Student: A tryptophan stands out among the strands of this target, a rhodanese-related sulfurtransferase from Bacteroidota.

The target sequence is: MEIIKWLENWFSSHCNGDWEHENPLIIQSTSNPGWSIIINLSETYLQDLNIEYFLIETSETEWYGYSIKNEQFKAAGDPTKLHFLLELFKKIVEDNS

The starting nanobody is: EVQLVESGGGLVQPGGSLRLSCAASGFTFDFDVRIGWVRRAPGKGEELVAYIVPLFDVTDYADSVKGRFTISADISKNTAYLQMNSLRVEDTAVYYCAKGLLRRRDYYDHWGQGTLVTVSS

Modelled complex:
Amino acid sequence: MEIIKWLENWFSSHCNGDWEHENPLIIQSTSNPGWSIIINLSETYLQDLNIEYFLIETSETEWYGYSIKNEQFKAAGDPTKLHFLLELFKKIVEDNS
Amino acid sequence: EVQLVESGGGLVQPGGSLRLSCAASGFTFDFDVRIGWVRRAPGKGEELVAYIVPLFDVTDYADSVKGRFTISADISKNTAYLQMNSLRVEDTAVYYCAKGLLRRRDYYDHWGQGTLVTVSS
């Protein structure tokens, strides 16, 4: 399944008229350059998950990092990492379901 | 234009406390920055005292200040802070706030003018 369609399905499965007002999903380009992703996890199966911040930096142009704390998945990566970071989130969801 | 303005320095006795502030403009703290406090004392090189990566709420400290100093950031005020407790004479230095990029650890590309901290009896 295409990762964007998977993300749409994940998000829609949590929408209930209230949750989506309190739990925005943010994907943003950054001046590093790169991408950042913030996904709120409150009232999901992941809300109690804690993953310490992790940064891999193999070169100035090949890097990514993520964490799960305070009911938020936060990730960042170089300009080629958007798809990879979303697949990473998908794997975390699937491994903890 | 990126600017960093430090404040809160001054004269304090050993064992005292100070809180330094670093007000930032021309960028925001939310996604792609590292903020550090670097001090320089006469006859010594630069020492990175502490840094914060606000996106991930990650902090780290030099061994010389662990347990005494605390770095924090207030994203809504675009300001970083250094709380300095249990100050010692050897903490006397000019303290600079510095901005770096998330991916380039230990590299800071914009610096404030510095604020003097003097710890003496």

Tutor: Every structure, gain and loss we discuss is a computational estimate, not a measurement. Numbering runs sequentially along each chain, without an antibody scheme. Edits always go into the binder's best version so far, the parent sequence, which initially has no reliable placement on the target.

Student: How would binding shift with arginine 103 to phenylalanine and arginine 104 to asparagine, in CDR3?

Tutor: It would likely weaken. Two positive charges go, but neither design docks clearly enough to show why.

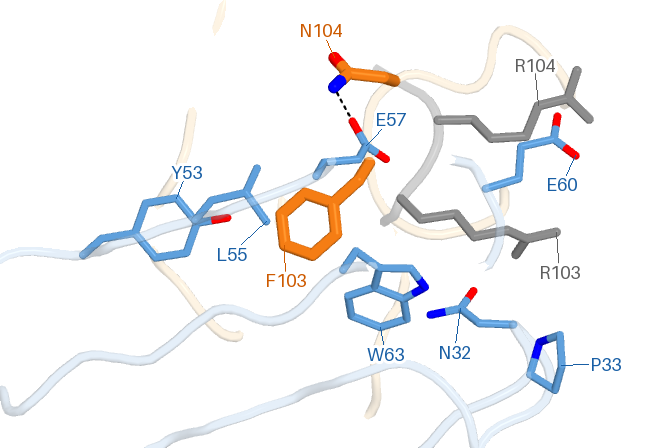
Arginine 103 to phenylalanine and arginine 104 to asparagine, with old side chains gray, new ones orange, and target residues including Glu57, Glu60 and Trp63 blue. Each close-up shows one of several predicted models, with close polar atoms joined by dashes; a bond that most other predictions lack is treated as absent in the text.

Student: Up, down or flat: binding after aspartate 32 to glycine in CDR1 and leucine 102 to glutamine in CDR3?

Tutor: Down, by prediction. The placement stays uncertain, so contacts offer no explanation.

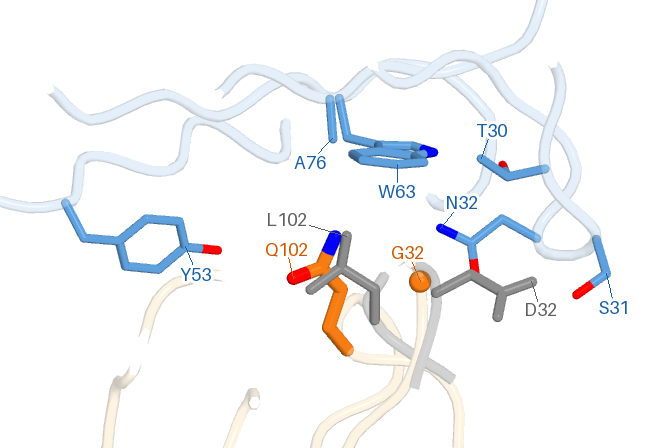
Aspartate 32 to glycine and leucine 102 to glutamine, with target Asn32 and Trp63.

Student: Does aspartate 32 to leucine, with leucine 101 to isoleucine in CDR3, weaken the interaction?

Tutor: Yes, the modelled interaction weakens, again without a dependable interface to interpret.

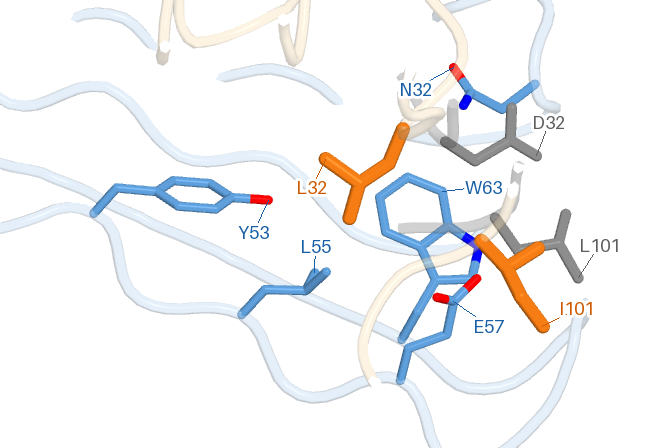
Aspartate 32 to leucine and leucine 101 to isoleucine, with target Asn32 and Trp63 and the old binder overlaid on the new pose.

Student: What is the expected effect of leucine 55 to phenylalanine, in CDR2?

Tutor: It is expected to enhance binding, and this variant becomes the parent sequence. The binder now settles into place, with Phe55 against target Ser36, Ile38, Lys74 and Ala75 and a backbone hydrogen bond to Lys74. The broad ring probably covers these strands better than leucine can.

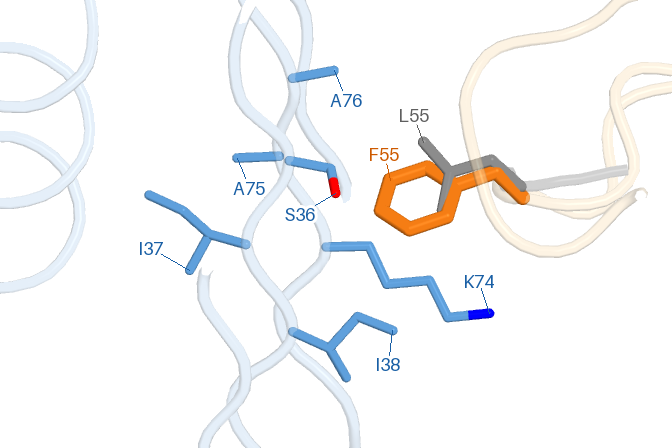
Leucine 55 to phenylalanine, with target Ser36, Ile38 and Lys74.

Student: In CDR1, Asp30 has no lasting contact and Phe31 touches target Thr30. Would ordering aspartate 30 to glycine with phenylalanine 31 to aspartate give me a better binder?

Tutor: Yes, a better one is predicted, and both edits carry forward. Asp31 still touches target Thr30 and adds a hydrogen bond to target Ser31. That may outweigh packing lost elsewhere against target Asn32 and Lys69, though glycine's flexibility could also contribute.

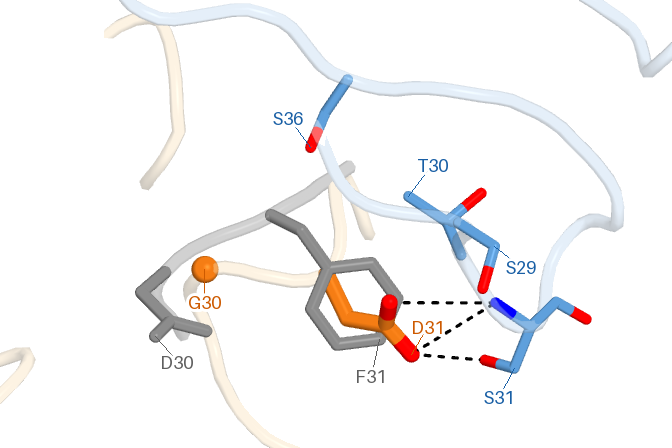
Aspartate 30 to glycine and phenylalanine 31 to aspartate, with target Thr30 and Ser31.

Student: Binder Asp32 touches target Thr30 and Ala76 and hydrogen-bonds to target Asn32, which binder Leu101 also contacts. How would binding shift with aspartate 32 to arginine and leucine 101 to isoleucine?

Tutor: It would likely weaken. Arg32 reaches target Trp63 and forms a salt bridge with target Glu57, but Ile101 loses contact, and binder positions 31 and 32 both leave target Thr30. The gains apparently fail to cover the losses.

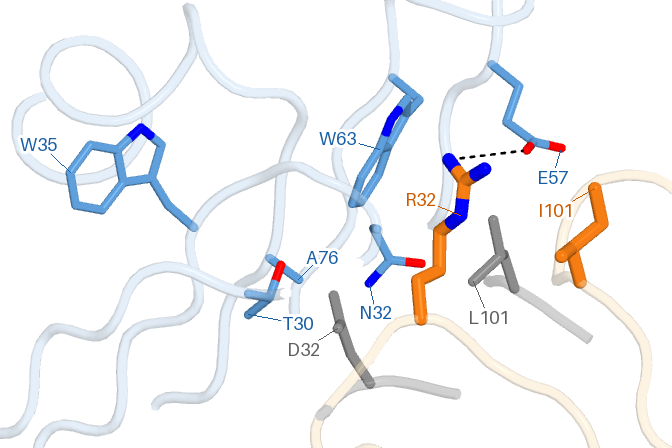
Aspartate 32 to arginine and leucine 101 to isoleucine, with target Asn32, Glu57 and Trp63.

Student: Phe56 in CDR2 nestles among target Tyr53, Gly65, Tyr66, Lys74, Ala75 and Ala76, with a backbone hydrogen bond to Lys69. Up, down or flat after phenylalanine 56 to histidine and leucine 101 to tyrosine?

Tutor: Far down, in the prediction, and the binder no longer docks reliably. Smaller, more polar histidine may suit that patch poorly, but the tyrosine could share the blame.

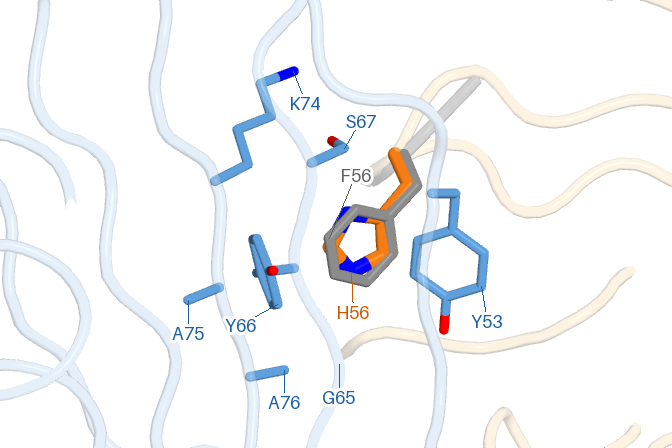
Phenylalanine 56 to histidine, with target Tyr53, Tyr66 and Ala76.

Student: Binder Phe55 currently covers target Ser36, Ile38 and Lys74, while Asp106 in CDR3 has no stable partner. Does phenylalanine 55 to leucine with aspartate 106 to tyrosine weaken the interaction?

Tutor: Yes, it is predicted to. Leu55 keeps the backbone bond but rests only against target Ile38, and Tyr106 finds no partner. This fits the earlier advantage of the ring.

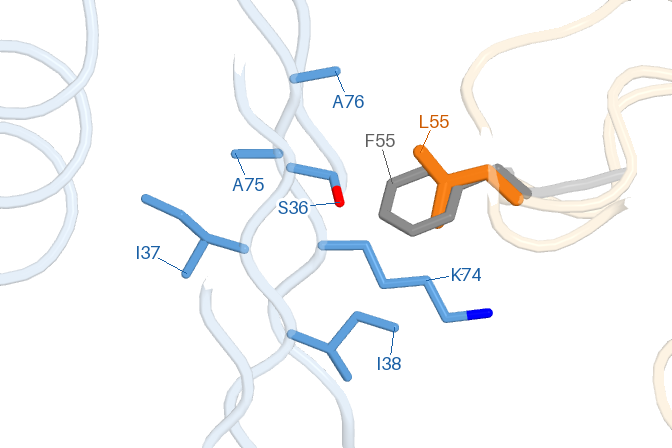
Phenylalanine 55 to leucine, with target Ser36, Ile38 and Lys74.

Student: At that same patch, what is the expected effect of phenylalanine 55 to methionine alone?

Tutor: It is expected to diminish binding. Met55 retains the backbone bond but lies only against target Ser36, and binder Phe56 loses its bond to target Lys69. A flexible chain seems to support this loop less well than a ring.

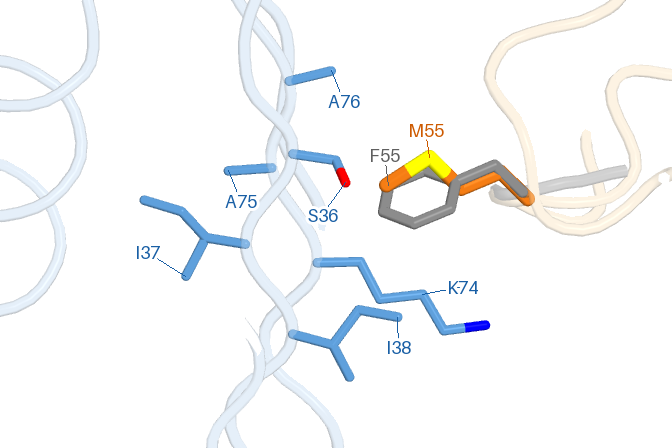
Phenylalanine 55 to methionine, with target Ser36, Ile38 and Lys74.

Student: Binder Phe56 and Val58 both lean on target Tyr53. Would phenylalanine 56 to arginine with valine 58 to glycine give me a better binder?

Tutor: No, a much worse one is predicted, with no trustworthy placement. Putting a charge into a largely nonpolar contact while removing valine's side chain plausibly undoes the CDR2 packing.

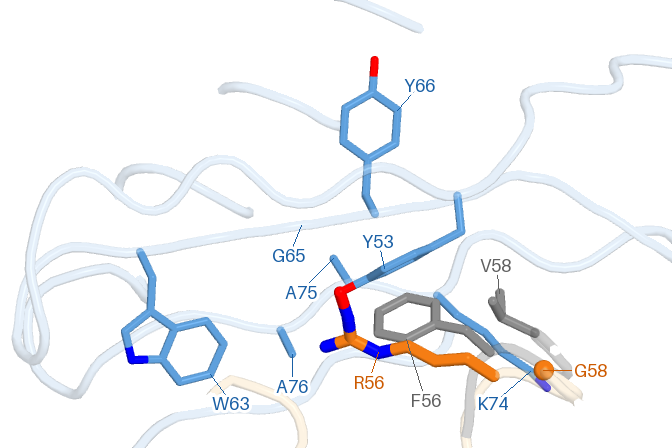
Phenylalanine 56 to arginine and valine 58 to glycine, with target Tyr53 and Tyr66.

Student: How would binding shift with phenylalanine 56 to alanine, beside target Tyr53, and leucine 101 to phenylalanine, beside target Asn32?

Tutor: It would likely weaken sharply, and the binding mode becomes uncertain. Alanine probably leaves the ring's space empty, although the two edits cannot be separated.

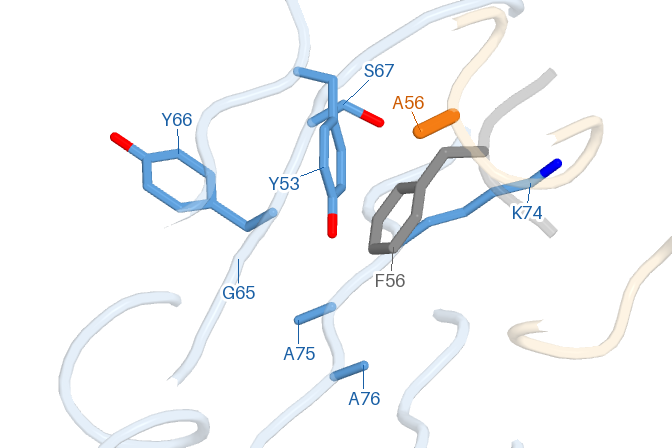
Phenylalanine 56 to alanine, with target Tyr53, Tyr66 and Ala76.

Student: Binder Arg103 touches target Glu57 and Trp63 and hydrogen-bonds to the backbone of target Glu60. Up, down or flat after arginine 103 to glycine with phenylalanine 56 to tyrosine?

Tutor: Steeply down, as computed, with no settled pose. Even an added hydroxyl may be hard to accommodate at 56, or glycine may loosen CDR3.

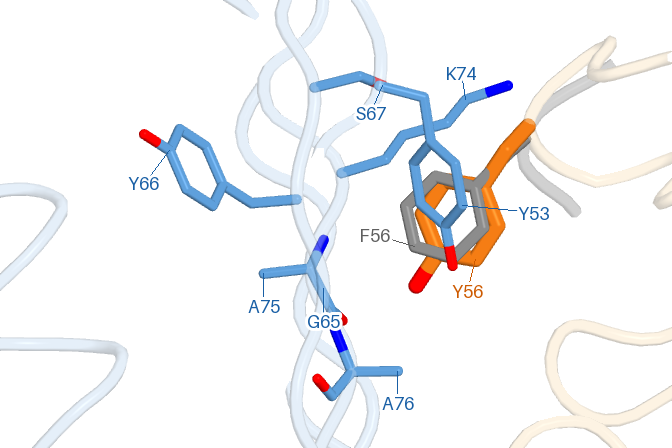
Phenylalanine 56 to tyrosine, with target Tyr53, Gly65 and Tyr66.

Student: Binder Asp31 and Asp32 hydrogen-bond to target Ser31 and Asn32, respectively. Does aspartate 31 to asparagine with aspartate 32 to lysine weaken the interaction?

Tutor: Yes, the predicted interaction weakens greatly, and docking becomes unreliable. Trading two negative charges for a neutral amide and a long positive chain may disrupt those bonds.

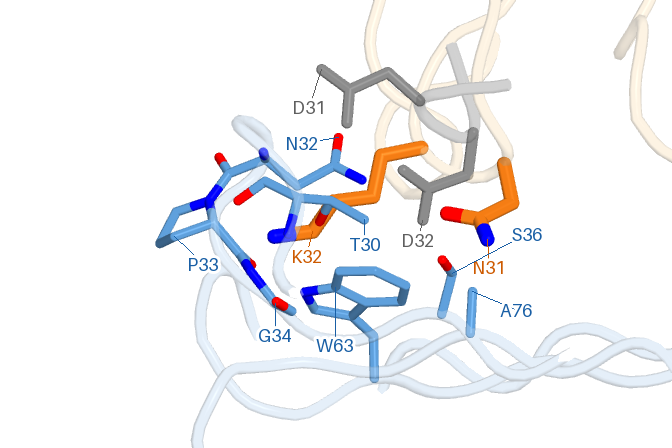
Aspartate 31 to asparagine and aspartate 32 to lysine, overlaid on the earlier pose with target Thr30 and Asn32.

Student: Binder Asp32 also touches target Thr30 and Ala76, while Val53 in CDR2 makes no consistent contact. What is the expected effect of aspartate 32 to asparagine with valine 53 to isoleucine?

Tutor: They are expected to enhance binding, and both join the parent sequence. Binder Asn32 makes a backbone hydrogen bond to target Asn32 and meets target Ala76 and Trp63, which binder Arg103 stops touching. Binder Ile53, one carbon larger, reaches target Tyr53. Either edit could account for the gain.

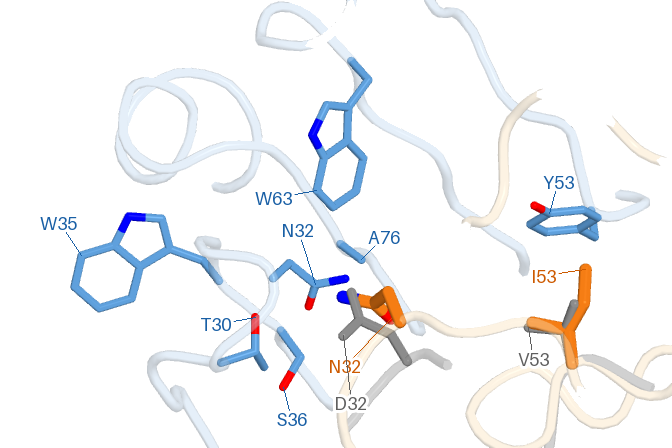
Aspartate 32 to asparagine and valine 53 to isoleucine, with target Asn32, Tyr53 and Trp63.

Student: Binder Arg103 now forms a salt bridge with target Glu57, and Tyr108 in CDR3 has no regular contact. Would arginine 103 to threonine with tyrosine 108 to phenylalanine give me a better binder?

Tutor: Yes, by prediction, and both are kept. Thr103 sits against target Glu57 and Trp63, while binder Arg104 gains a salt bridge with target Glu60. The shorter side chain may let its neighbour engage. Phe108 still lacks a partner, but could help indirectly.

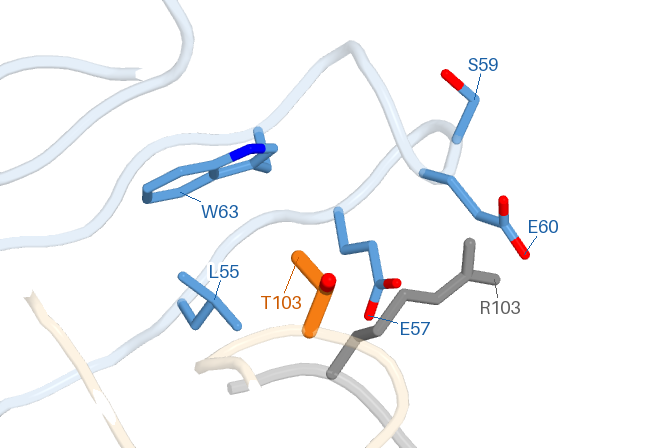
Arginine 103 to threonine, with target Glu57, Glu60 and Trp63.

Student: Binder Asp31 bonds to target Ser31 and Asn32, while Tyr107 in CDR3 has no steady partner. How would binding shift with aspartate 31 to phenylalanine and tyrosine 107 to proline?

Tutor: It would likely weaken a great deal. Phe31 touches target Gln28 and Thr30 but loses both hydrogen bonds, probably a poor trade. Proline might also distort CDR3.

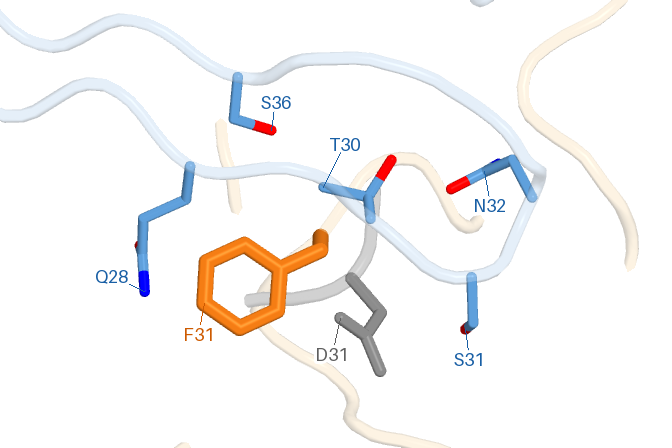
Aspartate 31 to phenylalanine, with target Gln28, Thr30 and Ser31.

Student: Up, down or flat if aspartate 31 to phenylalanine comes instead with leucine 101 to arginine, where the leucine touches target Asn32?

Tutor: Far down, in the model. Phe31 meets only target Thr30, and Arg101 just grazes target Asn32. The lost bonds at binder position 31 are again a likely cause, though neither variant isolates that edit.

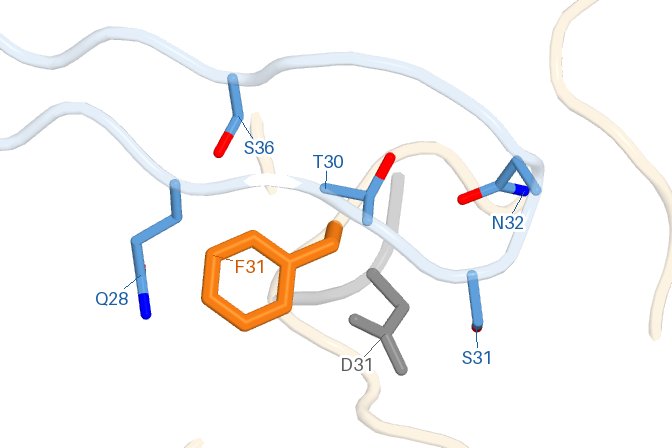
Aspartate 31 to phenylalanine, with target Thr30, Ser31 and Asn32.

Student: Which design comes out best overall?

Tutor: The one carrying Gly30, Asp31, Asn32, Ile53, Phe55, Thr103 and Phe108. It is predicted to bind far better than the start, with moderate confidence in its interface.

Its sequence is: EVQLVESGGGLVQPGGSLRLSCAASGFTFGDNVRIGWVRRAPGKGEELVAYIIPFFDVTDYADSVKGRFTISADISKNTAYLQMNSLRVEDTAVYYCAKGLLTRRDYFDHWGQGTLVTVSS

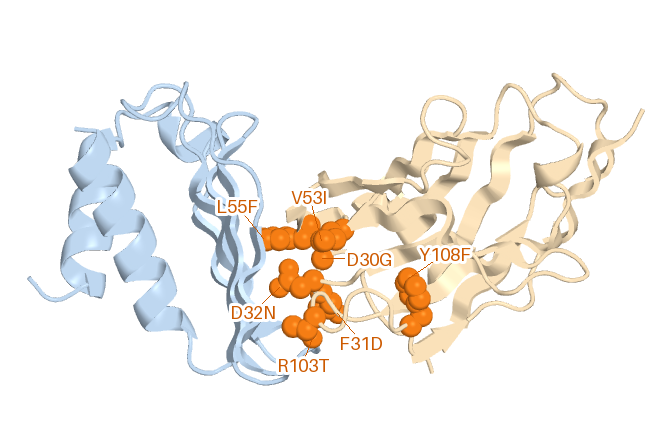
The whole final complex, with the target pale blue, the binder pale orange, and side chains that differ from the start as orange spheres.

Student: So what does this target want from a binder?

Tutor: The predictions favor a hydrophobic CDR2: Phe55 over target Ser36, Ile38 and Lys74, Phe56 among target Tyr53, Tyr66 and Ala76, and aliphatic Ile53 and Val58 against target Tyr53. In CDR1 they favor small polar residues, Asp31 and Asn32, bonding to target Ser31, Asn32 and the Trp35 backbone. In CDR3, Leu101 covers target Asn32, Leu102 and compact Thr103 meet target Trp63, and Arg104 pairs with target Glu60.

They argue against leucine or methionine at binder position 55, bulky or positive residues at 31 and 32, and replacing Phe56 or Leu101. Only position 55 is tested alone, so the other preferences are less certain.